# Side-chain substitutions in a nanobody against acylphosphatase

The target is a bacterial acylphosphatase.

Target sequence: MQRVKLTVHGRVQGVGYRYHTQQQAQQLGLVGYVQNQSDGTVEIVAEGDAAAIQQLLSWTQQGPPAARVERVESEALAAGQPFSAFEISK

Starting nanobody, numbered sequentially along the chain: DVQLVESGGGLVQPGGSLRLSCAASGRTFSRRSMGWFRQAPGKEREFIGAIGRNGILRYYAVSEKGRFTISRDNSKNTLYLQMNSLRPEDTAVYYCAASRIEYFRMVEGDVDYWGQGTLVTVSS

Folding the sequences together gives this model.
């Protein structure tokens, strides 16, 4: 069980990124959230099996067809408040 | 048949910045994940961070709130580590590493090639 935070840079808002992230994470059995940030980035917090997180990370580099992902920065998070599902926040 | 050569180490005052480079020879740099490790005197080598083969995915194991930034330039076969707000505890030999395996975290057992290291000393 791992928890990670991703910050996705590029042309990543307004292109369906949050919707497709939710779909990918749910198919992988991950919990957490995806959220647009005021600086134009997309924030993802994902918790689950290490292999599932790796698959999500691989997908985030490409994103949906309309996105142009320039950089994905990730870091491990300590355990925190539990999530029950993977949701779009805002 | 990949050689990795770090450069850019040296003496720097606390609060200063330093940019390390790792030049790769050989024809497969762009097909490898790259990482940085460091080893402080008397300590085990520790993982700092890694960057995927296309430069998009970056992972940082050291919880330093953005003090370090990893980047790569595949056209120059060069890996970079930008270090800001340096502290005496950052004093170490810094190593470049290459692996065929693309993980969000690089494990020493999966490293195919190591550089010889460059010394960074943070002292007033």
């Amino acid at each position: 069980m791992q928890r990670v935070k991703l910050t996705v840079h590029g042309r990543v808002q307004g292109v369906g990124y949050r919707y497709h992230t939710q779909q990918q994470a749910q198919q992988l059995g991950l919990v957490g959230y995806v959220q647009n940030q005021s600086d134009g980035t997309v924030e993802i917090v994902a918790e689950g099996d290490a292999a599932a997180i790796q698959q999500l990370l691989s997908w985030t580099q490409q994103g949906p067809p309309a996105a142009r992902v320039e950089r994905v920065e990730s870091e491990a998070l300590a355990a925190g408040q539990p999530f029950s599902a993977f949701e779009i926040s805002k | 048949d990949v050689q990795l050569v770090e450069s850019g180490g040296g003496l720097v005052q606390p609060g200063g910045s330093l940019r390390l480079s790792c030049a790769a020879s050989g024809r497969t740099f762009s097909r490898r994940s790259m990482g940085w490790f460091r080893q402080a005197p008397g300590k085990e080598r520790e993982f700092i961070g890694a960057i995927g083969r296309n430069g998009i995915l970056r992972y940082y194991a050291v919880s330093e709130k953005g003090r370090f930034t990893i980047s790569r330039d595949n056209s120059k076969n060069t890996l970079y580590l930008q270090m800001n707000s340096l502290r005496p505890e950052d004093t170490a030999v810094y190593y470049c590493a290459a692996s065929r395996i693309e993980y969000f975290r690089m494990v020493e057992g999966d490293v195919d090639y190591w550089g010889q290291g460059t010394l960074v000393t943070v002292s007033s």

Every structure and binding outcome here is computed, not measured.

## Round 1: Tyr59→His

The binder's Tyr59, in CDR2, rests against the target's Ser74 and Glu75. With histidine in its place, predicted binding moves sharply upward, and this variant becomes the running best.

His59 keeps both contacts, reaches target Ala76 and hydrogen-bonds to Ser74. That polar contact probably explains the gain, even though binder Arg58 gives up a hydrogen bond to the same serine.

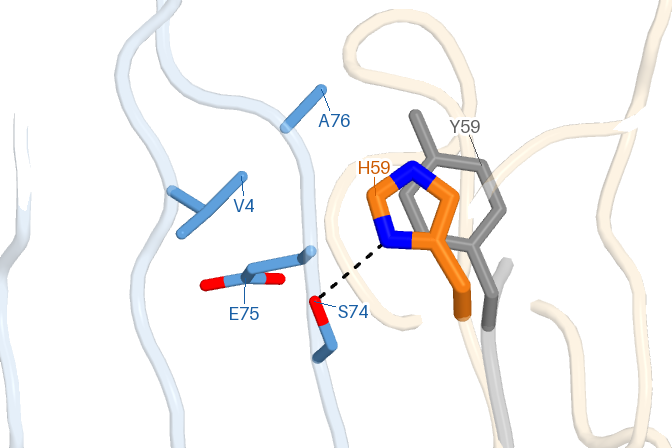
Tyr59→His, with the old side chain in gray, the new one in orange, and target Val4, Ser74, Glu75 and Ala76 in blue. In every panel, a dashed line is a polar contact in that particular model; the text follows the consensus of the predictions, so the two can differ.

## Round 2: Leu57→Tyr

Leu57 of CDR2 nestles against the target's own Leu57, along with Gln61 and Val72. The tyrosine variant is predicted to engage the target far less strongly than the running best.

Tyr57 adds a hydrogen bond to target Ser74, but binder Tyr60 and Val62 lose their hold on target Ala76. The larger ring may push the neighboring binder segment out of position.

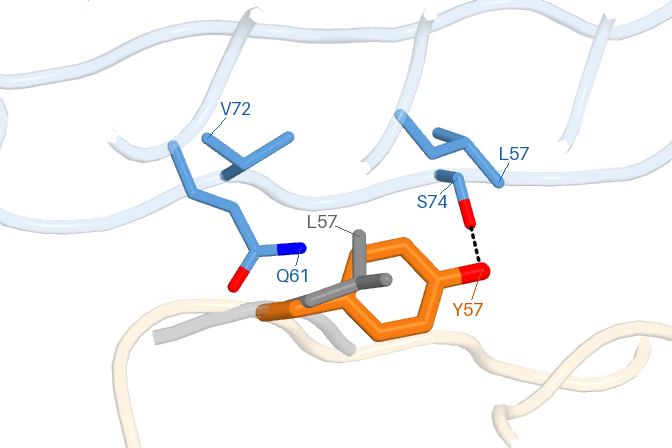
Leu57→Tyr beside target Leu57, Gln61, Val72 and Ser74.

## Round 3: Glu102→Asp

Glu102, in CDR3, only grazes target Gln54. When aspartate is introduced, the modeled complex is about as tight as before, so the running best stands.

Asp102 brushes target Gln61 instead, and binder Arg105 gains a hydrogen bond to target Gln2. Neither acid seems to contribute much.

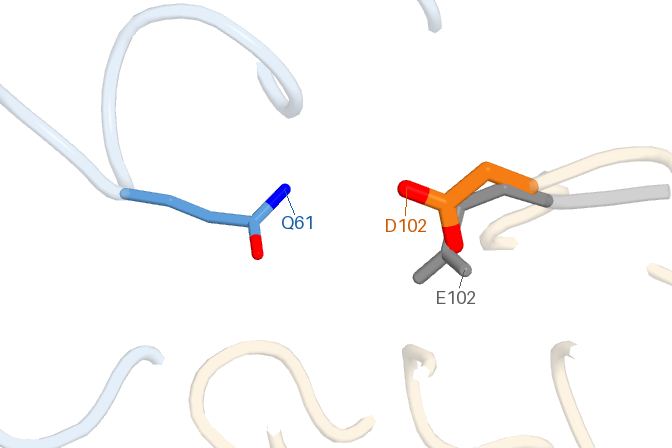
Glu102→Asp near target Gln61.

## Round 4: Arg32→Tyr and Ile56→Lys

Arg32 in CDR1 has no lasting target contact. Ile56 in CDR2 leans on target Gln61 and Arg71 and pairs backbones with Val72. For the binder carrying both substitutions, predicted association is favored over the running best, and both carry forward.

Tyr32 also stays off the target. Lys56 keeps the Val72 pairing and trades the packing for a hydrogen bond to the backbone of target Val69. Its long, polar side chain could explain the gain, but neither substitution is tested alone.

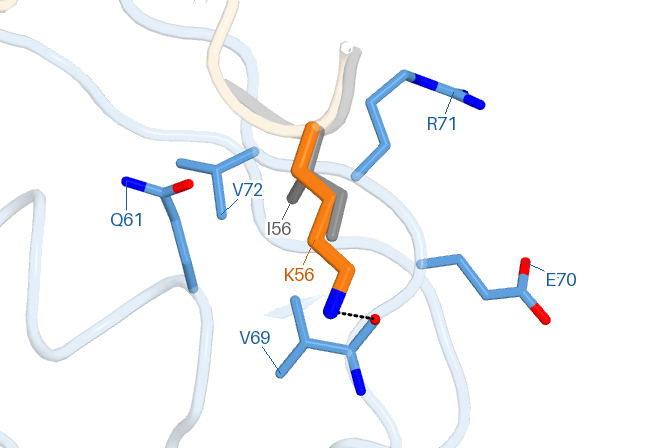
Ile56→Lys with target Gln61, Val69, Glu70, Arg71 and Val72.

## Round 5: Val107→Arg

Val107 in CDR3 makes no consistent contact with the target. In the model, the change to arginine seems to do nothing, and it is not kept. Arg107 finds no partner either, which likely explains the indifference.

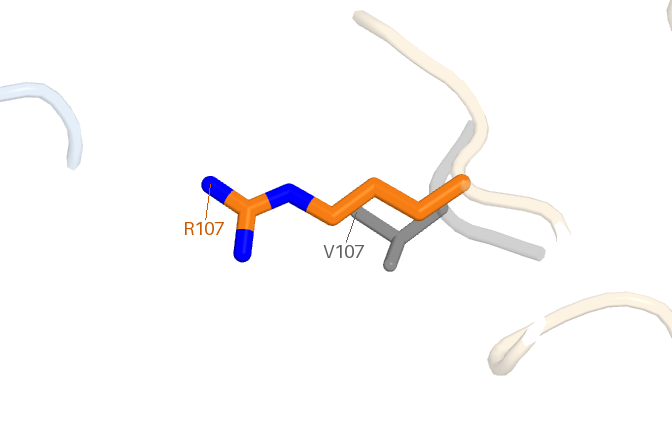
Val107→Arg, with no target residue close enough to draw.

## Round 6: His59→Met

The binder's His59 hydrogen-bonds to target Ser74 and lies along Ser74, Glu75 and Ala76. The methionine variant is one to drop, with worse predicted binding.

Met59 merely skims Ser74, and binder Tyr60 loses its backbone bond to Ala76. A flexible, nonpolar chain apparently cannot replace the polar ring, despite new contacts elsewhere.

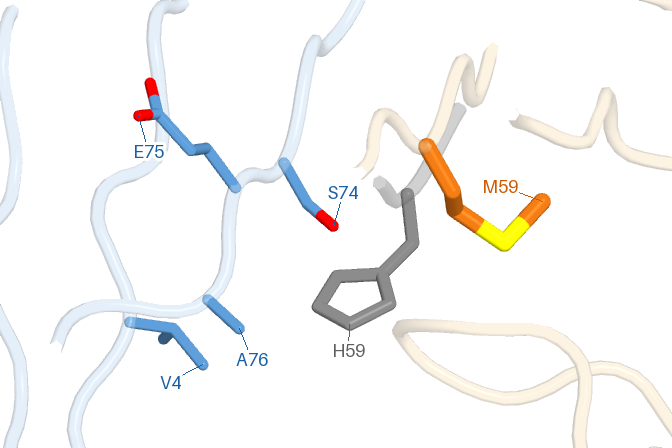
His59→Met beside target Val4, Ser74, Glu75 and Ala76.

## Round 7: Leu57→Trp

The binder's Leu57 sits against target Leu57, Gln61 and Val72. With tryptophan there, computed binding moves downward from the running best.

Trp57 no longer touches Val72, and binder His59 stops packing against target Ser74. As with tyrosine, the ring is probably too bulky for a spot that suits leucine.

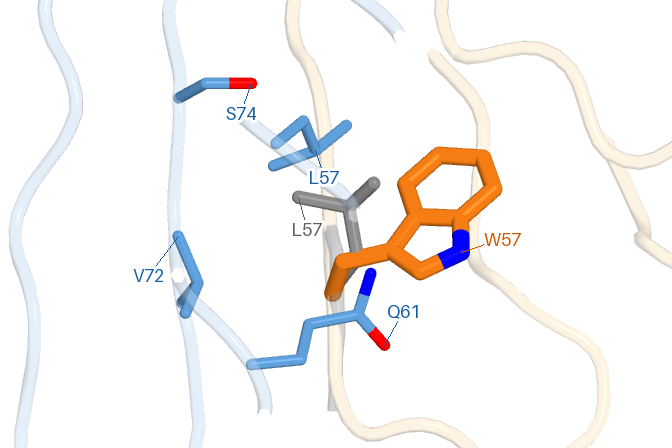
Leu57→Trp among target Leu57, Gln61, Val72 and Ser74.

## Round 8: Arg58→Phe and Arg105→Gln

Arg58 in CDR2 pairs its backbone with target Val72 and Ser74, while its side chain lies against the similarly charged Arg71. Arg105 in CDR3 just reaches target Gln2. The double variant is expected to engage the target much less strongly than the running best.

Phe58 retains the pairing and the Arg71 contact, while Gln105 has no stable partner. Binder Tyr60 loses its backbone bond to Ser74, suggesting a disturbed strand pairing, though this round cannot separate the two substitutions.

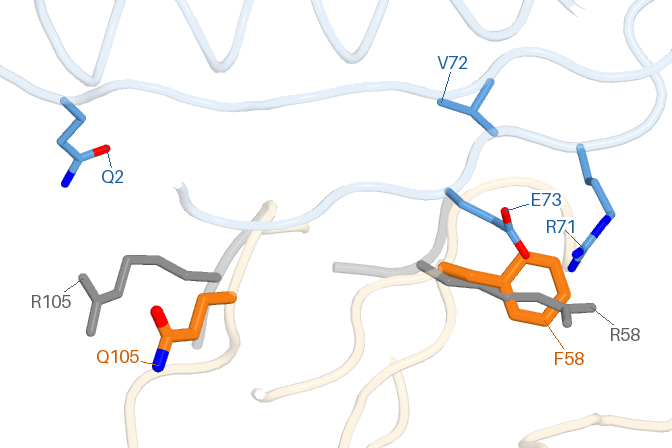
Arg58→Phe and Arg105→Gln with target Gln2, Arg71, Val72 and Glu73.

## Round 9: His59→Tyr

This substitution restores the binder's starting residue in place of the histidine that hydrogen-bonds to target Ser74. When tyrosine is introduced, the predicted complex is far weaker.

Tyr59 still covers target Ser74, Glu75 and Ala76 but lacks the hydrogen bond. Together with methionine, it suggests that this bond is what sets histidine apart.

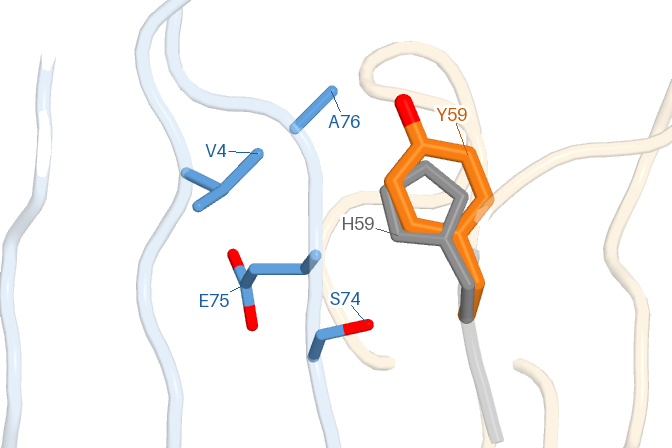
His59→Tyr beside target Val4, Ser74, Glu75 and Ala76.

## Round 10: Arg58→Tyr and Tyr103→Trp

Binder Arg58 contacts target Arg71, Val72 and Ser74, while Tyr103 in CDR3 rests on target Gln54. With both replaced, predicted association is heavily disfavored relative to the running best.

The model cannot place this variant reliably, so there are no contacts to explain the loss or assign it to either substitution.

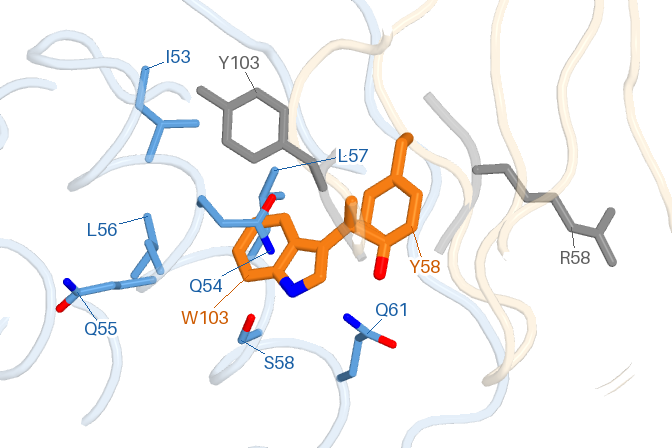
Arg58→Tyr and Tyr103→Trp laid onto the earlier design's pose, with target residues including Ile53, Gln54, Leu57 and Gln61.

## Round 11: Arg58→Phe

Here the binder's Arg58, next to target Arg71, changes alone. In the model, phenylalanine seems to hurt badly.

Phe58 lies against target Arg71 and Glu73, but binder Tyr60 loses its backbone bonds to Ser74 and Ala76. The ring appears to cost more in strand pairing than it saves in charge repulsion, and could by itself account for round 8.

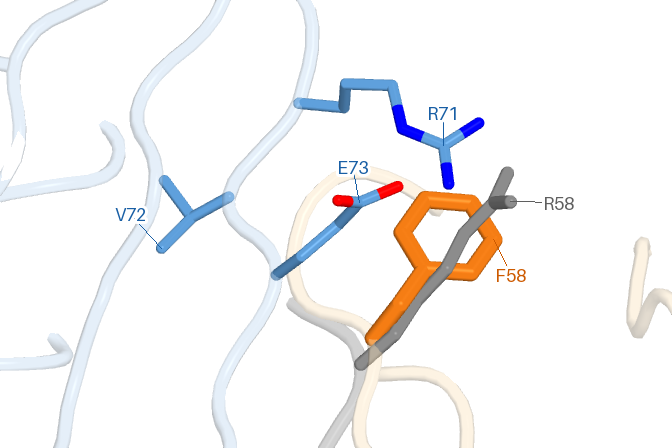
Arg58→Phe beside target Arg71, Val72 and Glu73.

## Round 12: Leu57→Tyr and Phe104→Tyr

Binder Leu57 touches target Leu57, Gln61 and Val72, while Phe104 in CDR3 sits on the target helix at Ile53, Gln54 and Leu57. This variant is dropped, as it is predicted to bind far worse.

Tyr104 extends to target Ala50. Tyr57 again hydrogen-bonds to target Ser74, and binder His59 loses its packing there. Leu57→Tyr was very costly alone, so the effect of Tyr104 remains unclear.

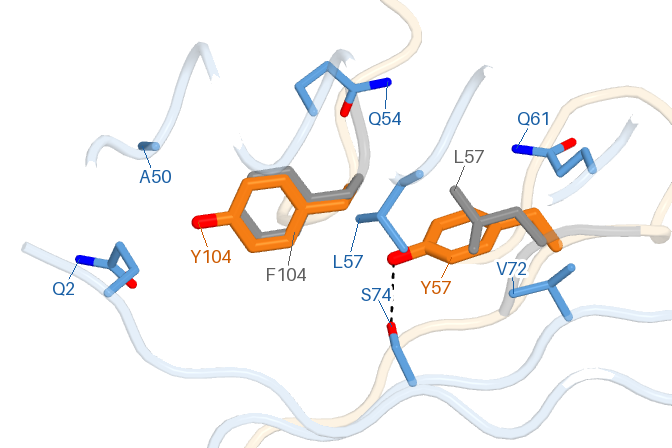
Leu57→Tyr and Phe104→Tyr with target residues including Ala50, Gln54, Leu57, Val72 and Ser74.

## Round 13: Arg58→Gly and Arg105→Lys

Binder Arg58 pairs with target Val72 and Ser74, and binder Arg105 lightly touches target Gln2. After both substitutions, predicted binding falls steeply below the running best.

No dependable bound structure emerges. Glycine might make the pairing strand too flexible, but that is conjecture, and the lysine's role is unresolved.

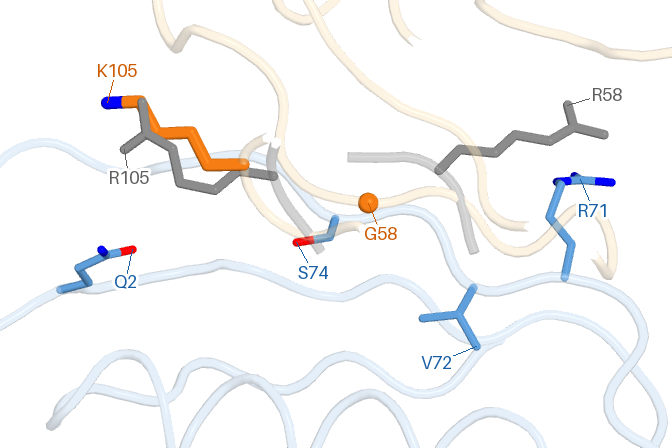
Arg58→Gly and Arg105→Lys laid onto the earlier design's pose, with target Gln2, Arg71, Val72 and Ser74.

## Round 14: Arg58→Val

The binder's Arg58 holds its positive charge close to that of target Arg71. The valine variant is predicted to engage the target more strongly than the running best, and takes its place.

Val58 preserves the backbone bonds to target Val72 and Ser74 and settles against Glu73. Valine probably helps by removing the repulsion without phenylalanine's bulk, and its β-branched shape suits a strand.

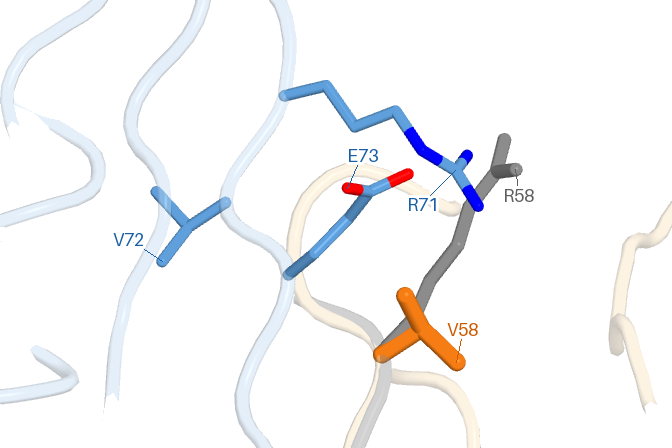
Arg58→Val beside target Arg71, Val72 and Glu73.

## Round 15: Glu102→Leu and Arg105→Gly

In CDR3, Glu102 grazes target Gln54, and Arg105 brushes target Gln2 and Ala50. When both substitutions are introduced, the modeled complex is much weaker.

Leu102 makes a backbone hydrogen bond to Gln54, and Gly105 loses touch with the target. These small contact changes do not explain so large a loss.

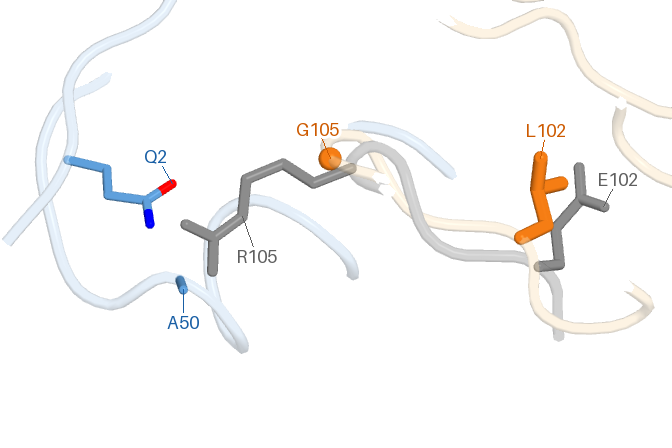
Glu102→Leu and Arg105→Gly with target Gln2 and Ala50.

## Round 16: Tyr103→Asp

The binder's Tyr103 lies against target Gln54. With aspartate there, predicted association is on par with the running best, so tyrosine stays.

Asp103 hardly reaches Gln54, which suggests that the ring's packing adds little.

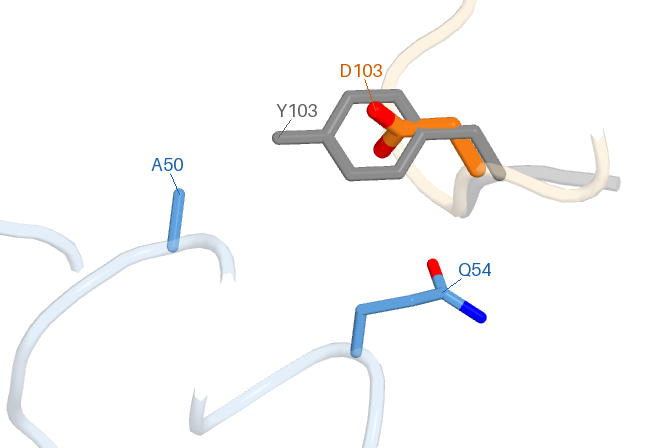
Tyr103→Asp near target Ala50 and Gln54.

## The resulting design

The best design overall carries Arg32→Tyr, Ile56→Lys, Arg58→Val and Tyr59→His. It has a confidently modeled interface and is predicted to bind far better than the start.

Final sequence: DVQLVESGGGLVQPGGSLRLSCAASGRTFSRYSMGWFRQAPGKEREFIGAIGRNGKLVHYAVSEKGRFTISRDNSKNTLYLQMNSLRPEDTAVYYCAASRIEYFRMVEGDVDYWGQGTLVTVSS

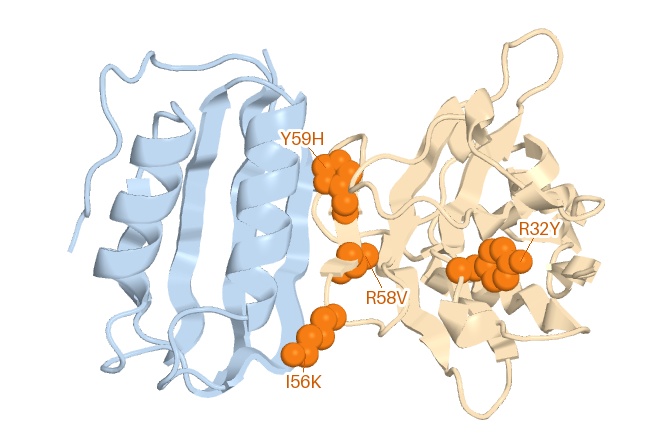
The final complex, with the target in pale blue, the binder in pale orange, and side chains that differ from the start as orange spheres.

## What this target wants from a binder

The predictions favor a binder whose residues 56 to 60 pair, backbone to backbone, with the target strand at Val72, Ser74 and Ala76. Along that binder segment they prefer a medium-sized aliphatic leucine at 57, a compact, uncharged valine at 58, and a histidine at 59 that hydrogen-bonds to target Ser74. Lysine at 56 reaches the backbone of target Val69, though its benefit is seen only together with binder Tyr32.

In CDR3, Phe104 covers the target helix at Ile53, Gln54 and Leu57, but is never varied alone. Binder positions 102, 103 and 107 each tolerate the single substitution tried.

The predictions argue against aromatic rings at binder position 57, phenylalanine at 58, and methionine or tyrosine at 59. Tyrosine or glycine at 58, and Leu102 with Gly105, are suspect, having appeared only in double variants that fared poorly. Above all, they favor side chains that fit without disturbing the strand pairing.